Residue swaps in a nanobody against an SCO4402 family protein

The target was an SCO4402 family protein from the Brucella/Ochrobactrum group.

Target sequence: MINNDLKYPSMREELLRSLLELSDPEYQRNKWLPENSSNGVPESNLDYSVHFLFDDTSLSTSPEKCIGWFLKDECEAKLVFEVSQRLSDIFMKYGTELEDRDYIQLPEWVDVVRKAKFAYDAIK

Starting nanobody, numbered sequentially along the chain: QVQLVESGGGLVQPGGRLRLSCAASGFILIFYTMQWYRQSPGTERELVAAITGVEGTTDYGDSVKGRFTISRDNAKTTVYLEMNSLKPEDTATYYCSATLRRREYWGRGTQVTVSS

This is the structural model for those sequences.
């Protein structure tokens, strides 16, 4: 299935943005944190990706339902699901209310970064 | 798609009991702070009860403390409000809400009327 056959190609671009941001610790440090923003307002945040994966789409619960809409196949669905599972593991252990700076410093955060990079490279 | 559907409202006499349910779909319930609010005509919405996500810590409005109990069943993706010793001033539309990291979802509400 090629990209122009997908029902929601703009959602695929939103997915790729989320995966790219999650895969890039330097971007997270520089663009998510208010203390590193020139005007105190960060350019992005963790919440964008959390809501895209957990409540704007079914990617964290039933990723196969996105096949044909903005995912091409089961391989892509599994890879994105794994990203959401690494985030779920962190939320179960540490809660959902930490600041972005605290999440990106967790030892488990490397697993989110690694899975996001793998998914991004496969989907881009 | 996130959906919250309340049920269990109705007409009950003072001193009576009701159990409200909020059926949730489209998200992983344990990650959300779930809340019950109520509103009578001409008033502001009032927080009735809350249960926090993973920790499950509960909180209540002063006017219902000791009479109402919030709980959840993560397997059924449902939140409950057990309402005991109901008073006429509990008459309101009761709303379920779900909040995760500043994103907020609301149900349509269910009517509770406490009258003789």
């Amino acid at each position: 299935m090629i990209n122009n056959d997908l029902k929601y190609p703009s959602m695929r671009e939103e997915l790729l943005r989320s995966l790219l941001e999650l895969s890039d610790p330097e971007y997270q440090r520089n663009k998510w944190l208010p203390e590193n923003s020139s005007n105190g307002v960060p350019e992005s945040n963790l919440d964008y990706s959390v809501h895209f994966l957990f409540d704007d789409t079914s990617l964290s619960t039933s990723p196969e339902k996105c096949i044909g809409w903005f995912l091409k196949d089961e391989c892509e669905a599994k890879l994105v699901f794994e990203v959401s599972q690494r985030l779920s593991d962190i939320f179960m252990k540490y809660g959902t209310e930490l600041e972005d700076r605290d999440y990106i410093q967790l030892p488990e955060w490397v697993d989110v970064v690694r899975k996001a990079k793998f998914a991004y490279d496969a989907i881009k | 798609q996130v959906q919250l559907v309340e049920s269990g409202g109705g007409l009950v006499q003072p001193g009576g009991r009701l159990r409200l349910s909020c059926a949730a779909s489209g998200f992983i319930l344990i990650f959300y702070t779930m809340q019950w609010y109520r509103q009578s005509p001409g008033t502001e919405r009032e927080l009735v009860a809350a249960i926090t996500g993973v920790e499950g810590t509960t909180d209540y409005g002063d006017s219902v403390k000791g009479r109402f109990t919030i709980s959840r069943d993560n397997a059924k993706t449902t939140v409950y409000l057990e309402m005991n010793s109901l008073k006429p001033e509990d008459t309101a539309t009761y709303y379920c809400s779900a909040t995760l990291r500043r994103r907020e979802y609301w149900g349509r509400g269910t009517q509770v009327t406490v009258s003789s």

All structures and binding effects described here were computed, and only experiments could confirm them.

The first variant made two swaps in the nanobody, Gly26→Asn in the binding loop CDR1 and Leu100→Ile in CDR3. Gly26 had grazed target Phe54 and Asp55, while Leu100 had rested against target His51 and Thr96, with a backbone hydrogen bond to His51. Predicted binding improved, and this variant became the template, the design on which further swaps were made. Asn26 made only glancing contacts, and Ile100 kept Thr96 but lost His51. Elsewhere, nanobody Val2 and Phe31 gained backbone hydrogen bonds to target Asp55 and Thr96, respectively, and nanobody Tyr32 settled against Asp55. The loops may have seated better, though neither swap could be credited alone.

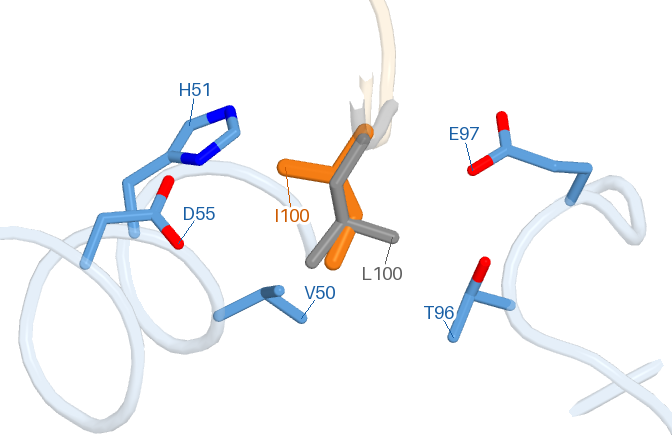
Leu100→Ile is shown with the old side chain in gray, the new one in orange, and target residues including His51 and Thr96 in blue. Here and below, any dashes link polar atoms that lie close in one sampled model; only those that persist from model to model count as bonds in the text.

Tyr32→Trp enlarged a CDR1 ring that lay against target Asp55 and hydrogen-bonded to it. The variant ranked worse. Tryptophan kept the packing without the hydrogen bond, and nanobody Val2 lost its backbone bond to Asp55, although nanobody Arg103 gained a salt bridge there. The double ring was probably too bulky to fit without disturbing its neighbors.

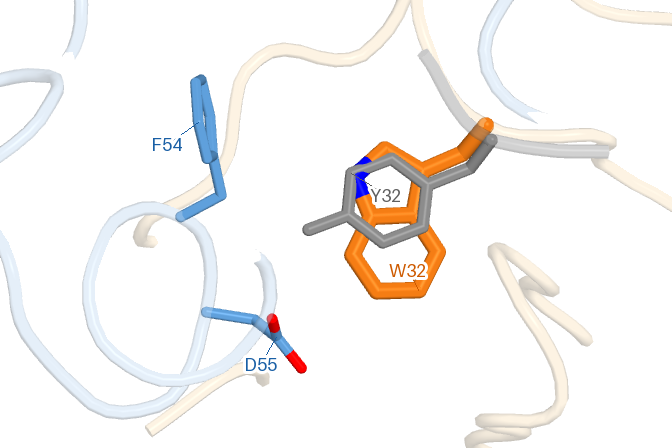
Tyr32→Trp is shown beside target Phe54 and Asp55.

Asn26→Ser shortened a CDR1 residue that brushed target Phe54, Thr57, Ser58 and Thr61. Predicted binding was essentially unchanged, and the template kept Asn26. Serine retained only a faint contact with Thr61, suggesting that these peripheral touches contributed little.

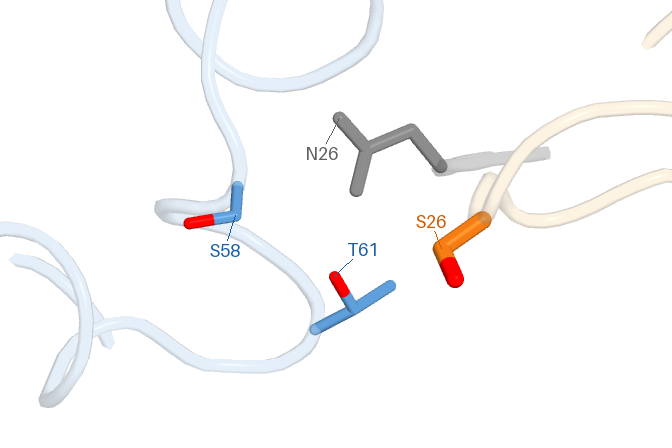
Asn26→Ser is shown near target Ser58 and Thr61.

Phe31→Ala removed a CDR1 ring that sat among target Phe54, Ser88, Phe91, Met92 and Thr96, in a residue that also made a backbone hydrogen bond to Thr96. The predicted effect was strongly negative. The nanobody could no longer be placed reliably on the target. Alanine's lone methyl group presumably left this largely hydrophobic pocket unfilled.

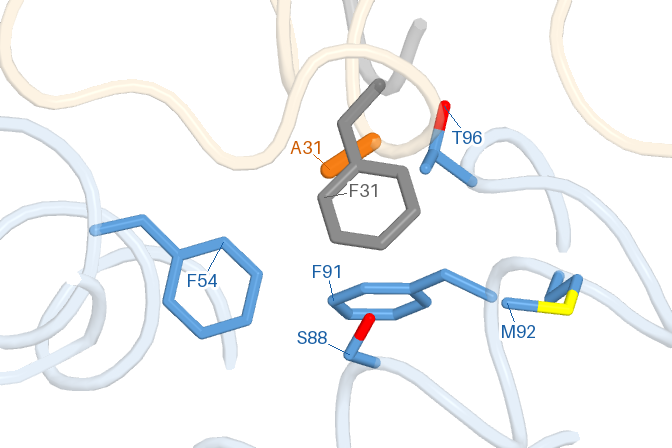
Phe31→Ala is shown among target Phe54, Ser88, Phe91, Met92 and Thr96.

The next variant combined Ile100→Pro, Arg101→Tyr and Arg102→Ala in CDR3. Ile100 had touched target Thr96, and Arg102 had formed a salt bridge with target Asp47. Arg101 had made salt bridges with target Asp47 and Asp100, along with hydrogen bonds involving backbone atoms to target His51, Thr96, Glu97 and Leu98. Predicted binding was far weaker, and no dependable model of the complex emerged. Removing two positive charges from an acidic patch was a plausible cause, but proline could also have distorted the loop.

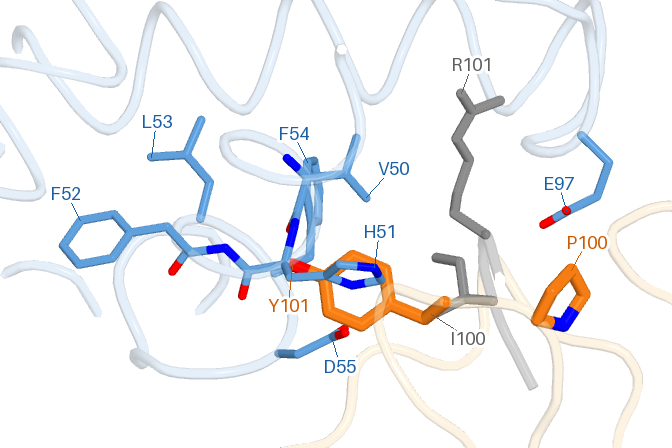
Arg101→Tyr and Ile100→Pro are overlaid on the template's pose, near target Val50, His51, Asp55 and Glu97.

Phe27→Leu in CDR1, Val54→Leu in CDR2 and Arg101→Lys in CDR3 came together. Phe27 had skimmed target Phe54 and Thr61, Val54 had leaned on target Met92, and Arg101 had bridged target Asp47 and Asp100. This combination ranked far worse, with its position on the target uncertain. Lysine keeps the charge but lacks arginine's flat guanidinium group, which donates hydrogen bonds in several directions. Charge alone may therefore have been insufficient, although the two leucines could have shared the blame.

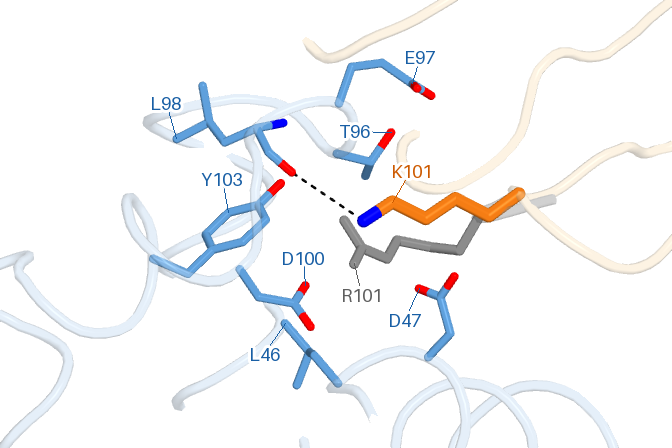
Arg101→Lys is shown with target residues including Asp47, Thr96, Leu98 and Asp100.

Phe31→Leu was paired with Ile100→Leu, a return to the starting residue. Phe31 had filled the hydrophobic pocket, and Ile100 had rested on target Thr96. The modelled interface deteriorated. Leu31 reached target Phe54 and Phe91 but lost Ser88, Met92 and Thr96. Leu100 touched target Val50, His51 and Thr96, while nanobody Arg101 lost its backbone bond to target Glu97. Incomplete filling of the pocket seemed the likeliest cost, though the swaps were not separated.

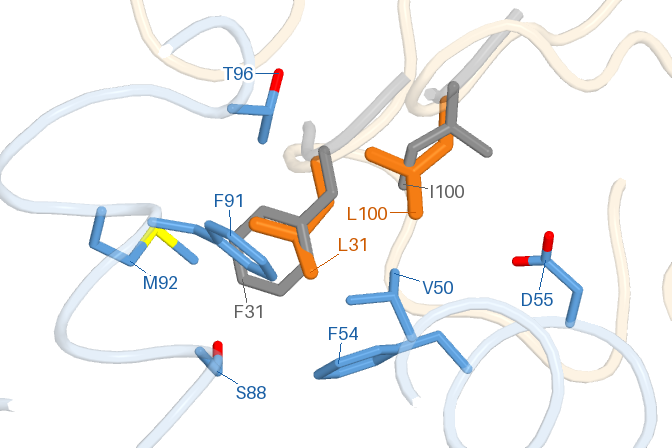
Phe31→Leu and Ile100→Leu are shown with target residues including Val50, Phe54, Phe91 and Thr96.

Another variant carried Ile28→Leu, Ile100→Asn and Arg101→Tyr. In CDR1, Ile28 had lain against target Phe54 and Thr61. In CDR3, Ile100 had met target Thr96 and Arg101 had engaged the acidic patch. Predicted binding was greatly reduced, and the model was too uncertain for contacts to be read. Tyrosine cannot replace arginine's salt bridges, which offered one explanation among several.

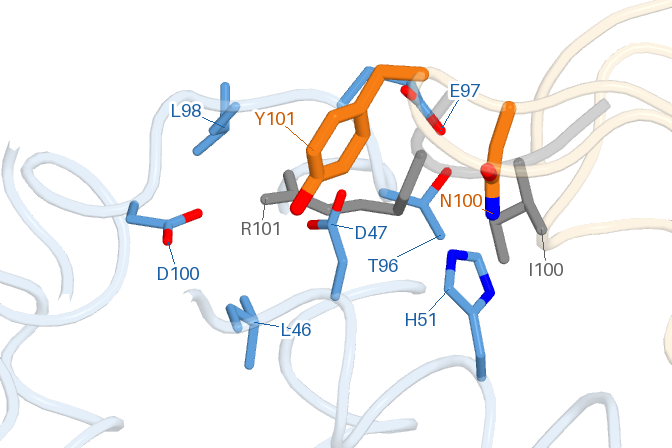
Arg101→Tyr and Ile100→Asn are overlaid on the template's pose, near target Asp47, His51, Thr96 and Asp100.

Gly53→Gln added a side chain at a CDR2 position that had made no lasting contact with the target. The predicted effect was positive, and Gln53 entered the template. It lay along target Gly95, Thr96 and Glu97 and formed hydrogen bonds with Thr96, including to its backbone. Nanobody Val54 eased away from target Met92. Glutamine's reach and polar amide apparently suited this target loop well enough to outweigh that loss.

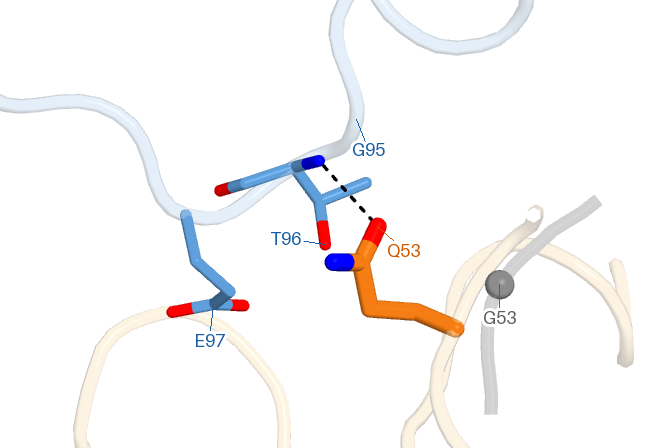
Gly53→Gln is shown beside target Gly95, Thr96 and Glu97.

Tyr32→Met, Val54→Trp and Arg101→His altered all three binding loops. Tyr32 had bonded to target Asp55, Val54 had been in slight contact with target Phe91, Met92 and Gly95, and Arg101 had paired with target Asp47 and Asp100. The variant ranked far below the template and had no well-defined placement. Histidine is shorter than arginine and mostly uncharged, so it probably could not sustain the salt bridges, and the other swaps may have added to the damage.

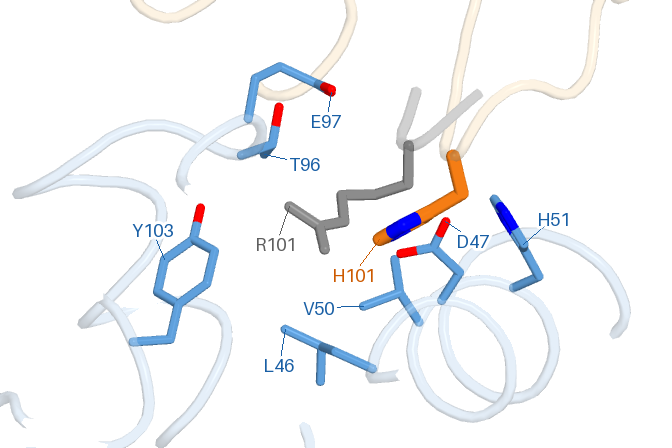
Arg101→His is overlaid on the template's pose, near target Asp47, Val50, His51 and Glu97.

Tyrosines were then introduced through Phe27→Tyr, Phe31→Tyr and Arg103→Tyr. Phe27 had grazed target Phe54, Phe31 had occupied the pocket, and Arg103 in CDR3 had lain on target His51 while forming a salt bridge with target Asp56. Predicted binding fell sharply, leaving no trustworthy arrangement of the two proteins. A hydroxyl in the greasy pocket or the loss of the salt bridge could each have contributed.

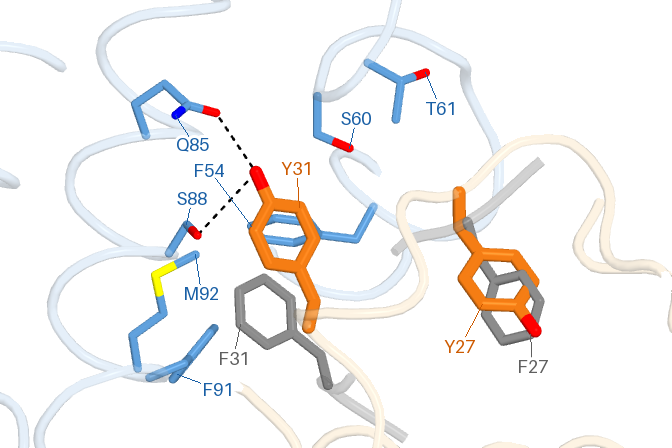
Phe31→Tyr and Phe27→Tyr are shown with target residues including Phe54, Thr61, Ser88 and Phe91.

Tyr32→Phe took the hydroxyl off the CDR1 residue that hydrogen-bonded to target Asp55. The predicted effect was about neutral, so Tyr32 stayed. Phenylalanine still rested on Asp55, and nanobody Val54 regained its packing with target Met92. The hydrogen bond thus looked dispensable, which supported bulk as the reason for tryptophan's earlier penalty.

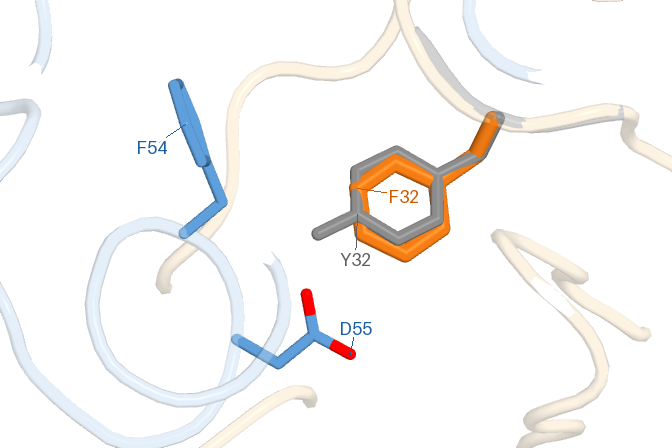
Tyr32→Phe is shown beside target Phe54 and Asp55.

Arg101→Ala, made alone, cut back the CDR3 side chain that linked target Asp47 and Asp100 with the backbone of target Thr96 and Leu98. Predicted binding became much weaker, and the complex could not be modelled with confidence. This isolated the importance of Arg101, whose loss might have been enough to explain the earlier combinations that replaced it.

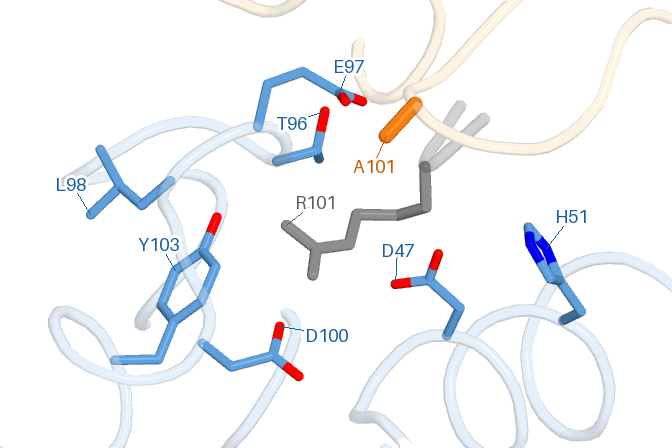
Arg101→Ala is overlaid on the template's pose, near target Asp47, Thr96, Leu98 and Asp100.

Phe31→Ile put a branched side chain in place of the ring lying among target Phe54, Ser88, Phe91, Met92 and Thr96. The modelled interface deteriorated severely. Like leucine, isoleucine held only Phe54 and Phe91. Nanobody Ile28 also lost its packing with target Thr61, as did Gln53 with target Gly95 and Glu97, although nanobody Arg101 gained some with Thr96. Hydrophobicity alone seemed insufficient without the ring's size and flat shape.

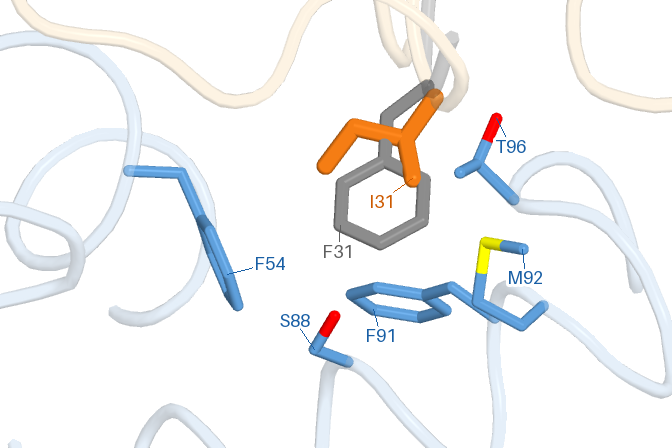
Phe31→Ile is shown among target Phe54, Ser88, Phe91, Met92 and Thr96.

Ile28→Gly deleted the CDR1 side chain that covered target Phe54 and Thr61. The result ranked far worse. Glycine kept just a trace of contact with Thr61, and nanobody Arg101 lost its packing against target Val50. Ile28 probably helped bury Phe54 beside the pocket, and glycine may also have loosened the loop.

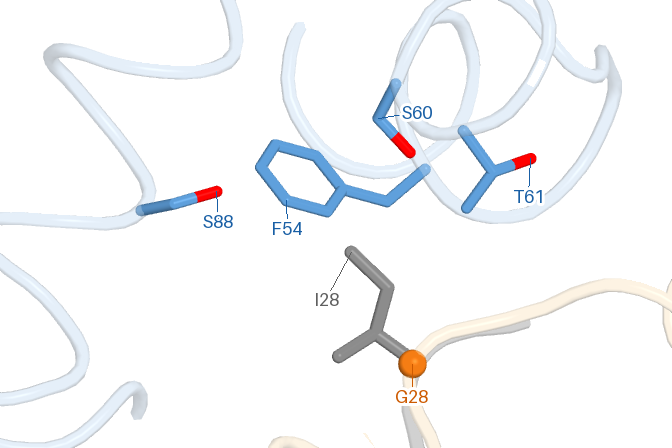
Ile28→Gly is shown near target Phe54, Ser60, Thr61 and Ser88.

Gln53→Tyr replaced the CDR2 amide that lay along target Gly95 to Glu97 and bonded to Thr96. Predicted binding was reduced. Tyrosine still touched Gly95 and Glu97 but lost both packing and hydrogen bonds with Thr96. Glutamine's benefit therefore seemed to come from a specific polar fit more than from occupying space.

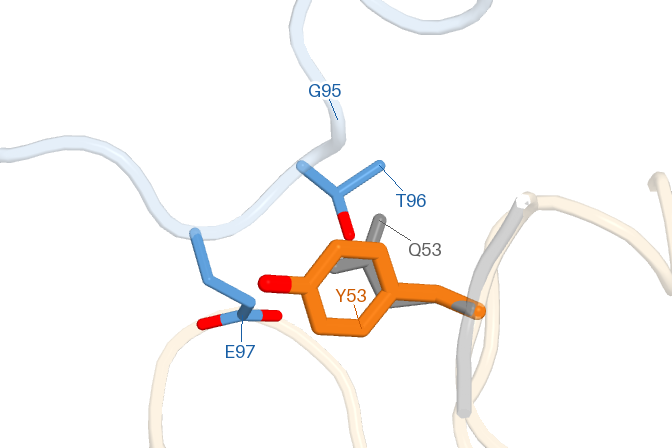
Gln53→Tyr is shown beside target Gly95, Thr96 and Glu97.

Asn26→Gly in CDR1 was combined with Thr52→Arg in CDR2 and Thr99→Gly in CDR3. Asn26 had lightly touched target Phe54 and Asp55, Thr52 had lacked any persistent contact, and Thr99 had brushed target Glu97. Predicted binding was stronger, and all three swaps passed into the template. The new residues touched the target as little as the old ones, though nanobody Val54 again settled against target Met92. The contacts did not clearly explain the gain or show which swap produced it.

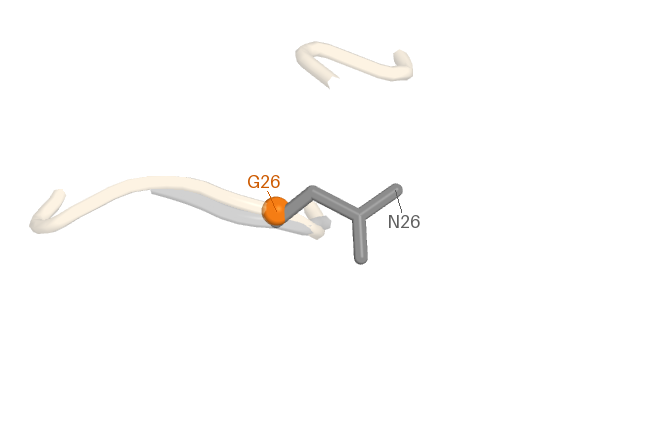
Asn26→Gly is shown with no target residue close enough to be drawn.

Phe27→Leu and Phe31→Tyr in CDR1 were joined by Tyr105→Phe in CDR3. Phe27 had skimmed target Phe54, Phe31 had filled the pocket, and Tyr105 had lain against target Asp55 and hydrogen-bonded to it. The predicted effect was large and negative. Tyr31 kept the pocket contacts and added a hydrogen bond to target Ser88, while Leu27 made no lasting contact. Phe105 lost the bond to Asp55, and nanobody Arg103 gained a salt bridge there. Burying a hydroxyl may have cost more than its new bond repaid, but either of the other swaps could also have been responsible.

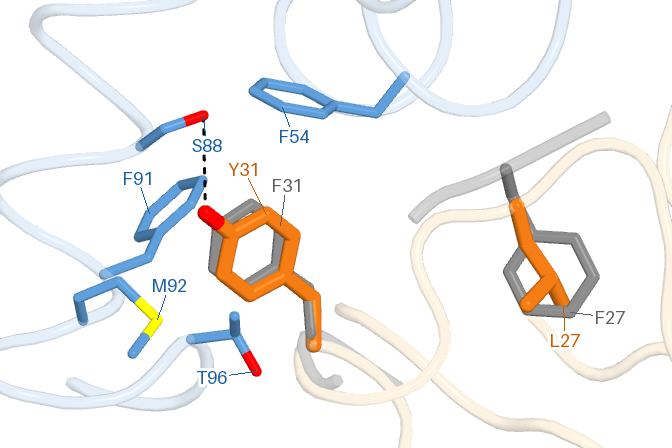
Phe31→Tyr and Phe27→Leu are shown with target Phe54, Ser88, Phe91, Met92 and Thr96.

Ile30→Trp in CDR1 came with Ile100→Tyr and Arg103→Asn in CDR3. Ile30 had touched target Met92, Ile100 had sat against target Val50 and Thr96, and Arg103 had engaged target His51 and Asp56. This variant ranked much worse, with no reliable binding geometry. The large rings may have crowded the interface, and asparagine could not supply the salt bridge to Asp56.

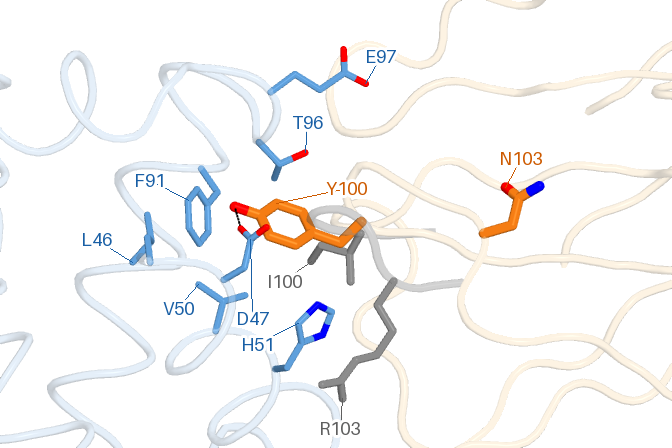
Ile100→Tyr and Arg103→Asn are shown with target residues including Val50, His51 and Thr96.

The best design overall was the template carrying Thr52→Arg, Gly53→Gln, Thr99→Gly and Leu100→Ile, with position 26 back at its original glycine. It ranked far better than the starting nanobody, and its interface was predicted with confidence.

Final sequence: QVQLVESGGGLVQPGGRLRLSCAASGFILIFYTMQWYRQSPGTERELVAAIRQVEGTTDYGDSVKGRFTISRDNAKTTVYLEMNSLKPEDTATYYCSAGIRRREYWGRGTQVTVSS

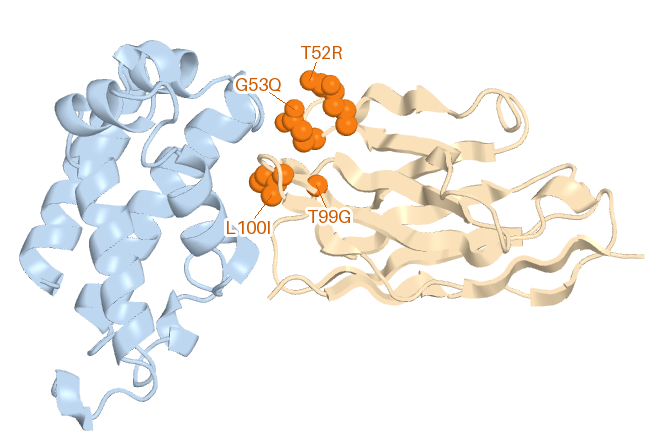
The whole final complex is shown with the target in pale blue, the nanobody in pale orange and the side chains that differ from the start as orange spheres.

Taken together, the predictions favored a binder with a hydrophobic anchor and a charged one. The first was phenylalanine at nanobody position 31, filling the pocket around target Phe54, Phe91 and Met92, with Ile28 supplying hydrophobic bulk beside it. The second was arginine at position 101, pairing with target Asp47 and Asp100 and bonding to the nearby loop backbone. Glutamine was favored at position 53, where it hydrogen-bonded to target Thr96, and position 32 accepted either tyrosine or phenylalanine against target Asp55.

The favored design also had nanobody Ile30, Val54 and Ile100 as compact packing residues, Arg102 and Arg103 facing target Asp47 and Asp56, and Tyr105 bonding to target Asp55. None of these was tested alone, nor were nanobody Arg52 and Gly99. The predictions argued against shrinking Phe31, stripping the side chain from Ile28, replacing Arg101, or placing tryptophan at position 32 or tyrosine at position 53. More tentatively, they disfavored a hydroxyl on the ring at position 31 and the loss of positive charge from CDR3 opposite this acidic surface.